# Mutating a nanobody against a phage protein

The target is a phage protein from Staphylococcaceae, possibly a single domain of it. The site runs across its strands and loops and onto a helical stretch, combining aromatic and aliphatic side chains with several acidic ones. The binder is a nanobody, with CDR loops carried on a framework.

Target sequence: MKIKRKVQKNLPQLIEWVWKNGMRNIQYVCDNFESKSVVFNNEGKSEFSEHYSYSPEDTFTVEVEEEIDEETKLGLLLDHFINPYGQHYVGNIYQNRSINDVLEENDEMEISTNSIHLFDKETKEFILIWRDGKLVE

Starting nanobody: QVQLVESGGGLVQAGGSLRLSCAASGISSTPNHVGWYRQAPGKERELVAGIIAITGSTYYADSVKGRFTISRDNAKNTVYLQMNSLKPEDTAVYYCAARFIEDYGKAYWGQGTQVTVSS

Predicted structure:
């Protein structure tokens, strides 16, 4: 499964990431100043806004794809579980756990896992990653 | 080492009350989710009550609803099971199980405390 997450990068990290992934014809704007940007042209070369200085504190928000499976350790997960009486609850929190870890831990507590969300700390959003016994596509 | 210790079990007359405690040591954080379980001789272990830390939600088996109350004291890192109107059918070893946000993986289980309800 691939998930999309927003990540803040400083200028060196942005350039390294863009060049490593072979990205072209794309623009990133500084988070705190929309006129300050970096363009990667059709050759993948970086072009900077002419009238601005760039500093180590400048950040650029990018969207990254991550490949995950049921064994990938993830930073923060939230479950929706079903107890032995068929009642639905939300609120078990897991740090540095995989989907399989959640399933095993819930089985140990004699509860079943209905769905799992990943919390993205950068965007403060929950991403549904597992439901009805499988990864979300 | 994280350890869970149950206490408060014993012999009680039918209609009586007991309060079980589940105290955690070896970890300073509040449990994420705590369940109370019981197992009578020759029977499978049964989840009887649970509490979810984030929401404060509690749940109960139908056989104990209205008689048992699960609660927690965050200052003492302890979870309680107040058992009222006890019946001989409540006779079992009672276990707590808990998991913690910062721990890897598995639930921690106590050793159990015997509850015996005489008729």
């Amino acid at each position: 499964m691939k998930i999309k997450r927003k990540v803040q990068k400083n200028l060196p990290q942005l350039i390294e990431w863009v060049w490593k992934n072979g990205m072209r014809n794309i623009q990133y704007v500084c988070d705190n100043f929309e006129s300050k940007s970096v363009v990667f042209n059709n050759e993948g070369k970086s072009e900077f806004s002419e009238h601005y200085s760039y500093s180590p504190e400048d950040t650029f928000t990018v969207e990254v794809e991550e490949e995950i499976d049921e064994e990938t350790k993830l930073g923060l997960l939230l479950d929706h579980f079903i107890n032995p009486y068929g009642q639905h609850y939300v609120g078990n929190i897991y740090q540095n756990r995989s989907i399989n870890d959640v399933l095993e831990e819930n089985d140990e507590m004699e509860i079943s896992t209905n769905s799992i969300h990943l919390f993205d700390k950068e965007t403060k959003e929950f991403i549904l990653i597992w439901r009805d016994g499988k990864l979300v596509e | 080492q994280v350890q869970l210790v149950e206490s408060g079990g014993g012999l009680v007359q039918a209609g009586g009350s007991l309060r079980l405690s589940c105290a955690a040591s070896g970890i300073s954080s509040t449990p994420n989710h705590v369940g109370w379980y019981r197992q009578a001789p020759g029977k499978e272990r049964e989840l009887v009550a649970g509490i979810i830390a984030i929401t404060g939600s509690t749940y109960y088996a139908d056989s104990v609803k209205g008689r048992f109350t699960i609660s927690r004291d965050n200052a003492k890192n302890t979870v309680y099971l107040q058992m009222n109107s006890l019946k001989p059918e409540d006779t079992a070893v009672y276990y707590c199980a808990a998991r913690f946000i910062e721990d890897y993986g598995k639930a921690y289980w106590g050793q159990g405390t015997q509850v015996t309800v005489s008729s």

Residues are numbered sequentially along each chain, not by an antibody scheme. Every structure and binding change here is a computed prediction, not an experimental observation. Each trial is compared with the baseline, the best design up to that point.

Trial 1. Ala97Phe, at the base of CDR3, comes out level with the baseline in the prediction. Alanine only grazes target Met109, whereas phenylalanine packs against it, as does binder Trp109. However, binder His33 loses Met109 and binder Tyr59 loses target Phe81, so the larger ring may simply redistribute the packing. Alanine stays.

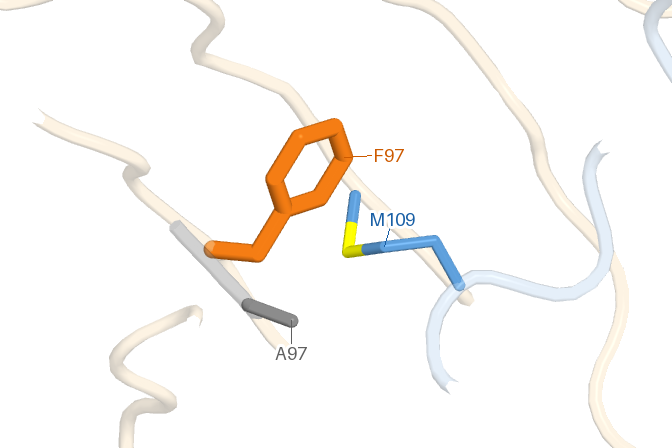
Ala97Phe beside target Met109, with the old side chain gray, the new one orange and target residues blue. The close-ups each come from a single predicted structure, whose polar contacts are dashed; only those that persist from model to model count as bonds in the text.

Trial 2. His33Phe/Ser57Gly/Phe100Asp, spanning all three CDRs, falls far behind in the prediction. In the baseline, binder His33 packs against target Phe81 and Met109 and hydrogen-bonds to Asn92, a bond that a phenyl ring cannot make. Binder Ser57 rests on target Tyr89, and binder Phe100 brushes target Arg97. The variant has no reliable pose, and no one mutation can be blamed. All are dropped.

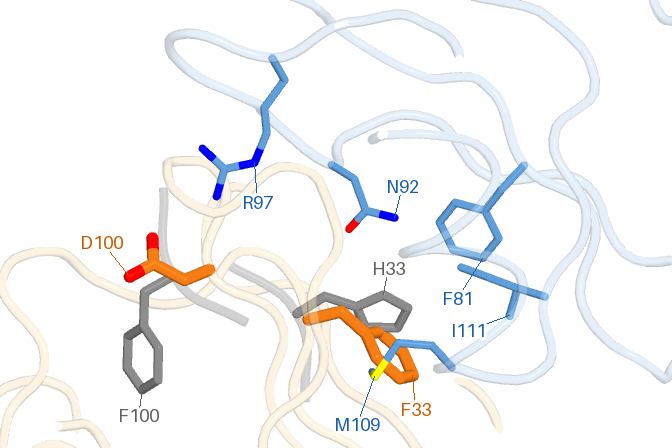
His33Phe and Phe100Asp, overlaid on the earlier pose, with target Phe81, Asn92, Arg97 and Met109.

Trial 3. With Tyr59Asp/Tyr104Trp/Gly105Ser, the design comes out far behind in the prediction and is discarded. Binder Tyr59, in CDR2, normally lies against target Phe81, Asn83 and Tyr89, a largely aromatic patch that seems ill suited to a small, charged aspartate. In CDR3, Tyr104 hardly reaches the target, while the Gly105 backbone bonds to target Glu105. The variant cannot be placed confidently, and its mutations cannot be judged separately.

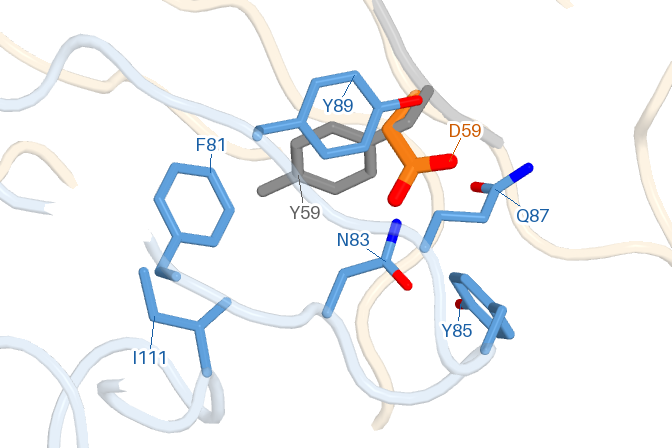
Tyr59Asp, overlaid on the earlier pose, among target Phe81, Asn83, Tyr85 and Tyr89.

Trial 4. Gly105Ser alone comes out ahead in the prediction and enters the baseline. The contacts do not explain why: serine gives up the backbone bond to target Glu105 and finds no lasting partner, while binder His33 loses target Asn92, although binder Ala97 gains packing on target Met109. Replacing flexible glycine may restrain CDR3. The result also points to the other mutations, or the combination, as the trouble in trial 3.

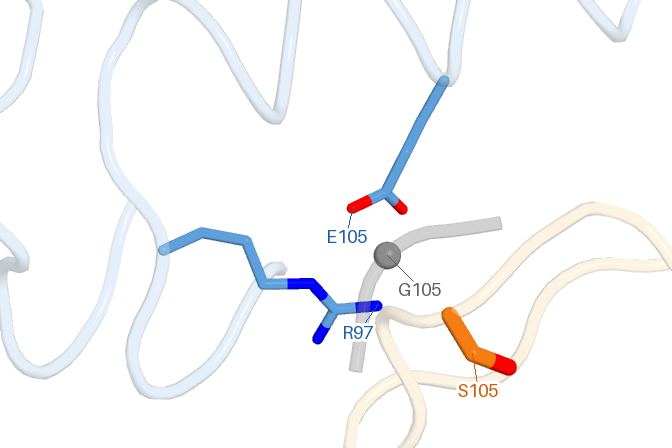
Gly105Ser near target Arg97 and Glu105.

Trial 5. Arg99Gln, in CDR3, lands far behind in the prediction. In this baseline the arginine forms salt bridges with target Glu105 and Glu108 and packs on Met109, despite lying near the like charge of target Arg97. Neutral glutamine cannot form salt bridges, which may be why no dependable pose emerges. Arginine is retained.

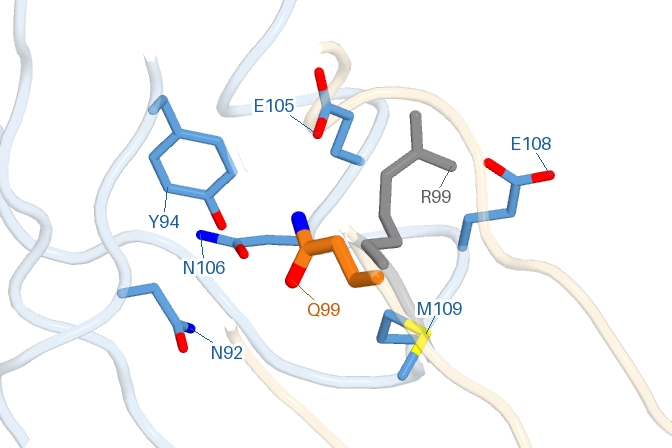
Arg99Gln, overlaid on the earlier pose, with target Tyr94, Glu105, Asn106, Glu108 and Met109.

Trial 6. Lys106Arg, also in CDR3, leaves the prediction essentially unchanged. Both side chains are positive, and both only skim target Glu108, so the swap offers little new chemistry. Binder His33 loses its packing on target Ile111, with no evident cost. Lysine stays.

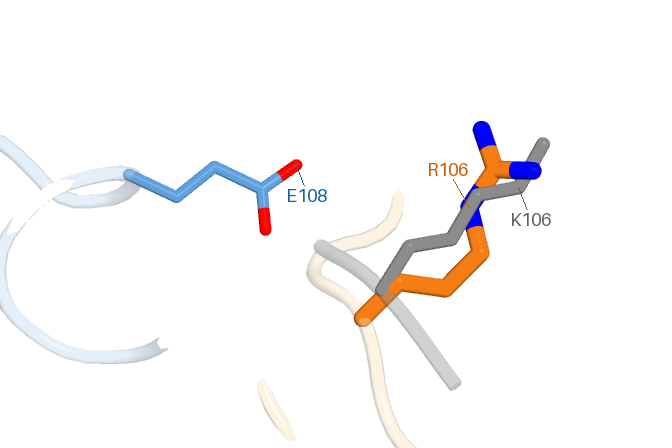
Lys106Arg beside target Glu108.

Trial 7. For Ile101Val in CDR3, the prediction is a tie. Valine keeps the packing on target Ile93 and Gln95 and the backbone hydrogen bonds to Gln95 and Arg97, while binder Ile54 regains Ile93. Both residues are beta-branched and suit an extended backbone, so isoleucine's extra carbon appears dispensable. The baseline is unchanged.

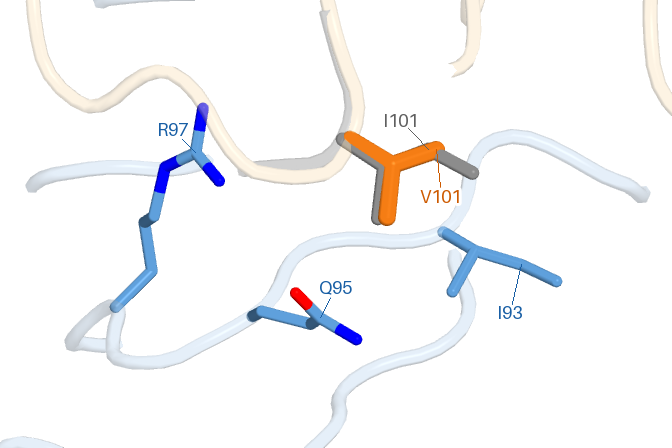
Ile101Val with target Ile93, Gln95 and Arg97.

Trial 8. Asn32Thr/Phe100Glu/Tyr104Leu comes out far behind in the prediction and is set aside. Binder Asn32, in CDR1, packs on target Asn92 and Ile93 and bonds to the Ile93 backbone, which the shorter threonine might not reach. In CDR3, the Phe100 backbone bonds to target Arg97, and Tyr104 makes only glancing contact. Without a trustworthy pose, the cause remains open.

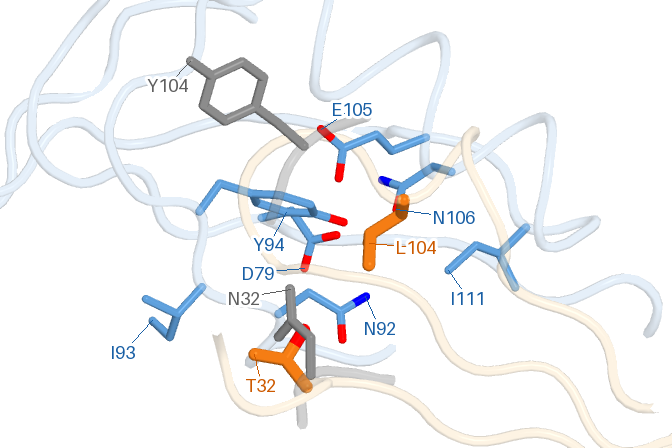
Tyr104Leu and Asn32Thr, overlaid on the earlier pose, with target Asn92, Ile93 and Glu105.

Trial 9. Tyr59Met puts the design far behind in the prediction. Methionine still touches target Phe81 and Tyr89 but loses Asn83 and Tyr85. Binder Glu46 gains a bond to Tyr85, yet in CDR3 the backbone bonds from Phe100 to target Arg97 and from Ile101 to target Gln95 disappear. Hydrophobicity alone seems insufficient here, and the broad, flat ring may help seat the whole nanobody. Tyrosine stays.

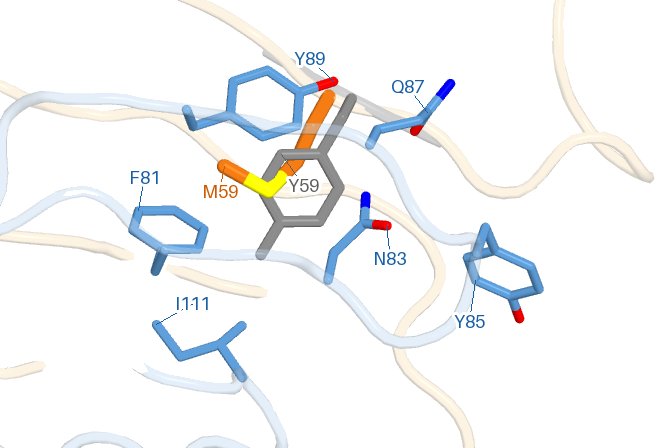
Tyr59Met among target Phe81, Asn83, Tyr85 and Tyr89.

Trial 10. Ile101Val/Tyr104Pro/Ser105Pro, all in CDR3, comes out ahead in the prediction and becomes the baseline. Binder Pro105 packs on target Arg97, Asp101 and Glu105, where serine had no stable contact. Binder Pro104 barely meets the target, and Val101 keeps its backbone bonds. Binder Arg99 shifts away from target Arg97, exchanging its Glu105 salt bridge for packing and a hydrogen bond with Tyr94. Since valine alone made no difference, the prolines plausibly help by stiffening the loop, but neither is tested alone.

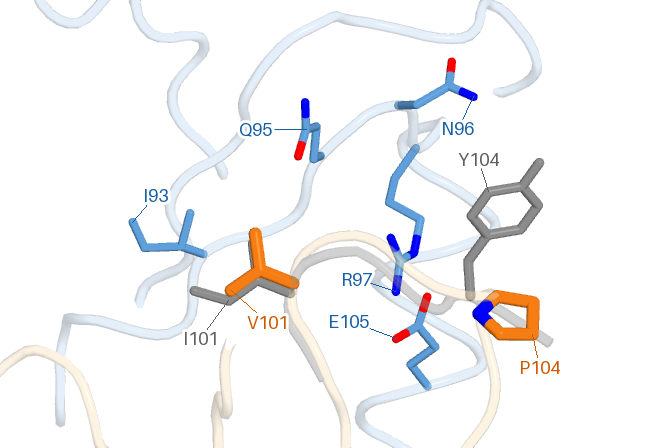
Ile101Val and Tyr104Pro with target Ile93, Gln95, Arg97 and Glu105.

Trial 11. The prediction places His33Asn/Ile52Ser/Ser57Thr far behind, and the baseline stands. Binder His33 in CDR1 and Ile52 in CDR2 both pack on target Phe81, with His33 also covering Met109 and Ile52 reaching Tyr89 and Gly91. Binder Ser57 adjoins Tyr89. Smaller polar residues at 33 and 52 would probably leave this hydrophobic surface poorly covered, but the variant has no convincing pose, and the individual effects are unknown.

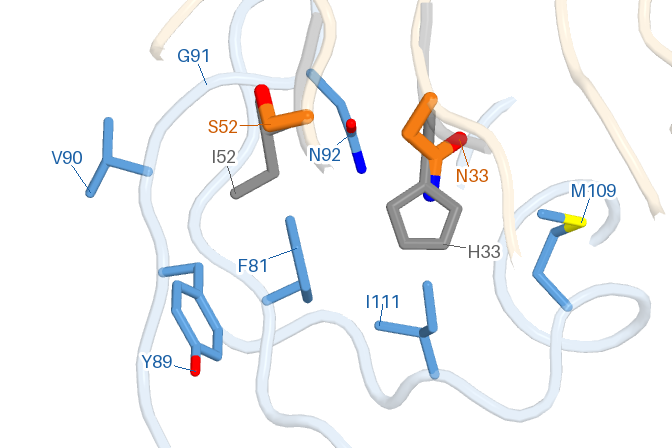
Ile52Ser and His33Asn with target Phe81, Tyr89, Gly91 and Met109.

Trial 12. Phe100Leu, in CDR3, comes out behind in the prediction and is not kept. Either residue bonds to target Arg97 through its backbone. Elsewhere, binder Asp103 gains a bond to target Asn96, but binder Arg99 loses packing on target Asn106 and binder Ala107 loses its backbone bond to target Glu108. The ring may therefore act indirectly, by supporting the loop's shape.

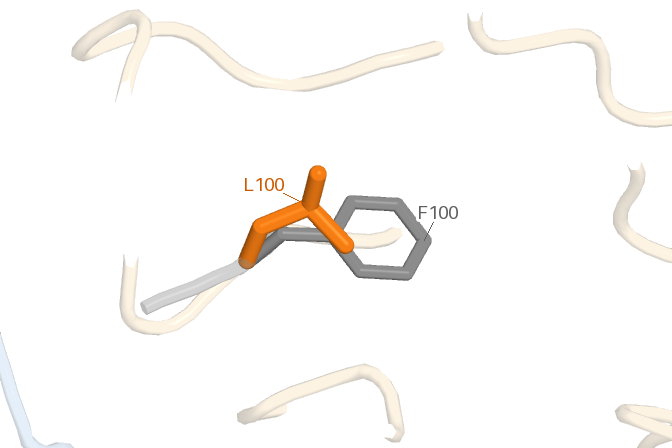
Phe100Leu, with no target residue close enough to be drawn.

Trial 13. Ile54Leu, in CDR2, finishes even with the baseline in the prediction. Isoleucine packs on target Ile93, and leucine on Gly91 instead. One small nonpolar contact apparently substitutes for another, and isoleucine stays.

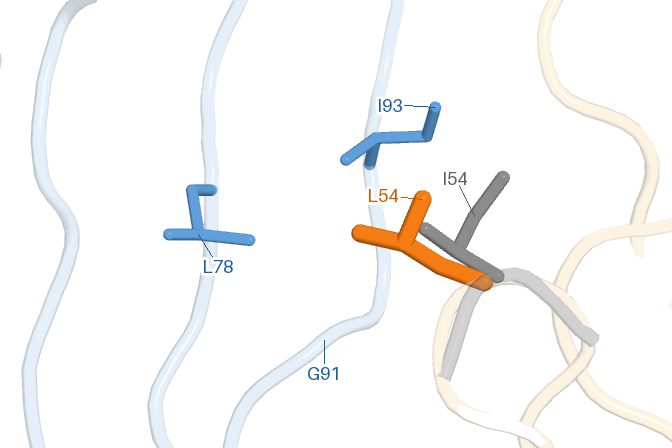
Ile54Leu with target Leu78, Gly91 and Ile93.

Trial 14. Arg99Gln, now in the proline-containing loop, comes out ahead in the prediction and joins the baseline. Glutamine keeps arginine's hydrogen bonds to target Tyr94 and Asn106 and its packing on Tyr94 and Met109, though not on Glu105 or Asn106. Binder His33 gains a backbone bond to target Asn92. Unlike in trial 5, the arginine being replaced has no salt bridges. A neutral amide can probably do the remaining work without the cost of burying an unpaired charge.

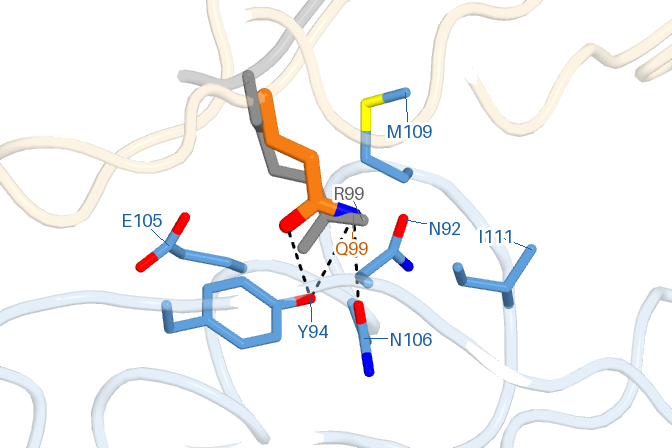
Arg99Gln with target Tyr94, Glu105, Asn106 and Met109.

Trial 15. Tyr59Arg/Phe100Leu/Asp103His ends up far behind in the prediction, yields no credible pose and is dropped. It removes the binder's tyrosine ring from target Phe81, Asn83, Tyr85 and Tyr89, along with the CDR3 aspartate that bonds to target Asn96. Mutations at binder positions 59 and 100 have each been unfavorable alone, so this result says little about histidine at 103.

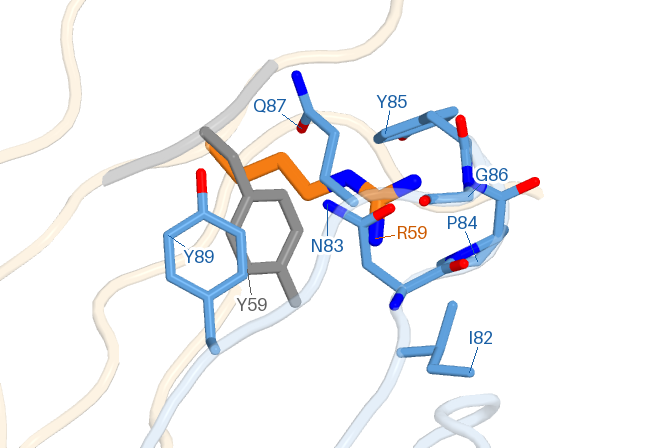
Tyr59Arg, overlaid on the earlier pose, near target Asn83, Tyr85, Gln87 and Tyr89.

The best design is that of trial 14, which differs from the start by Arg99Gln/Ile101Val/Tyr104Pro/Gly105Pro. It comes out far ahead of the starting nanobody in the prediction, with moderate confidence in its modelled interface.

Final nanobody: QVQLVESGGGLVQAGGSLRLSCAASGISSTPNHVGWYRQAPGKERELVAGIIAITGSTYYADSVKGRFTISRDNAKNTVYLQMNSLKPEDTAVYYCAAQFVEDPPKAYWGQGTQVTVSS

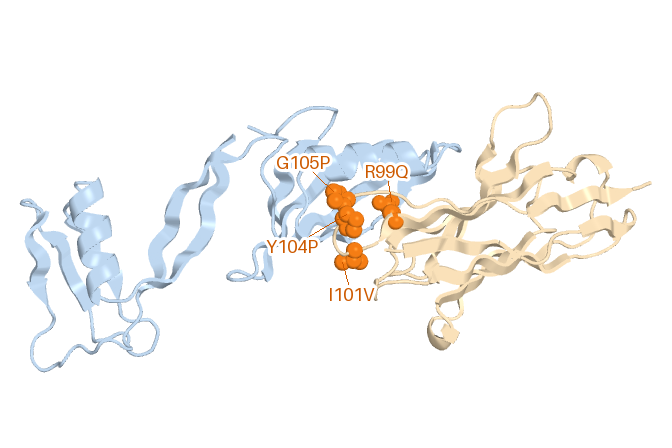
The final complex, with the target pale blue, the binder pale orange and side chains that differ from the start as orange spheres.

Against this target, the predictions favor good coverage of the hydrophobic surface around Phe81, Tyr89 and Met109. Binder Tyr59 has the clearest support, while His33 and Ile52 pack there too but are only changed in combinations. Binder Asn32 bonds to the target Ile93 backbone. Framework residues Tyr37, Arg45 and Leu47, never varied, engage target Met109, Glu110 and Tyr85 respectively.

In CDR3, the predictions favor phenylalanine at 100, valine or isoleucine at 101 with its backbone paired to target Gln95, and prolines together at 104 and 105. With that loop, position 99 does better as a neutral glutamine bonding to target Tyr94 and Asn106. Conservative swaps at binder 54 and 106, or extra bulk at 97, bring no predicted gain. The changes to avoid are losing the ring at 59 or 100, and removing the charge at 99 while it still forms salt bridges.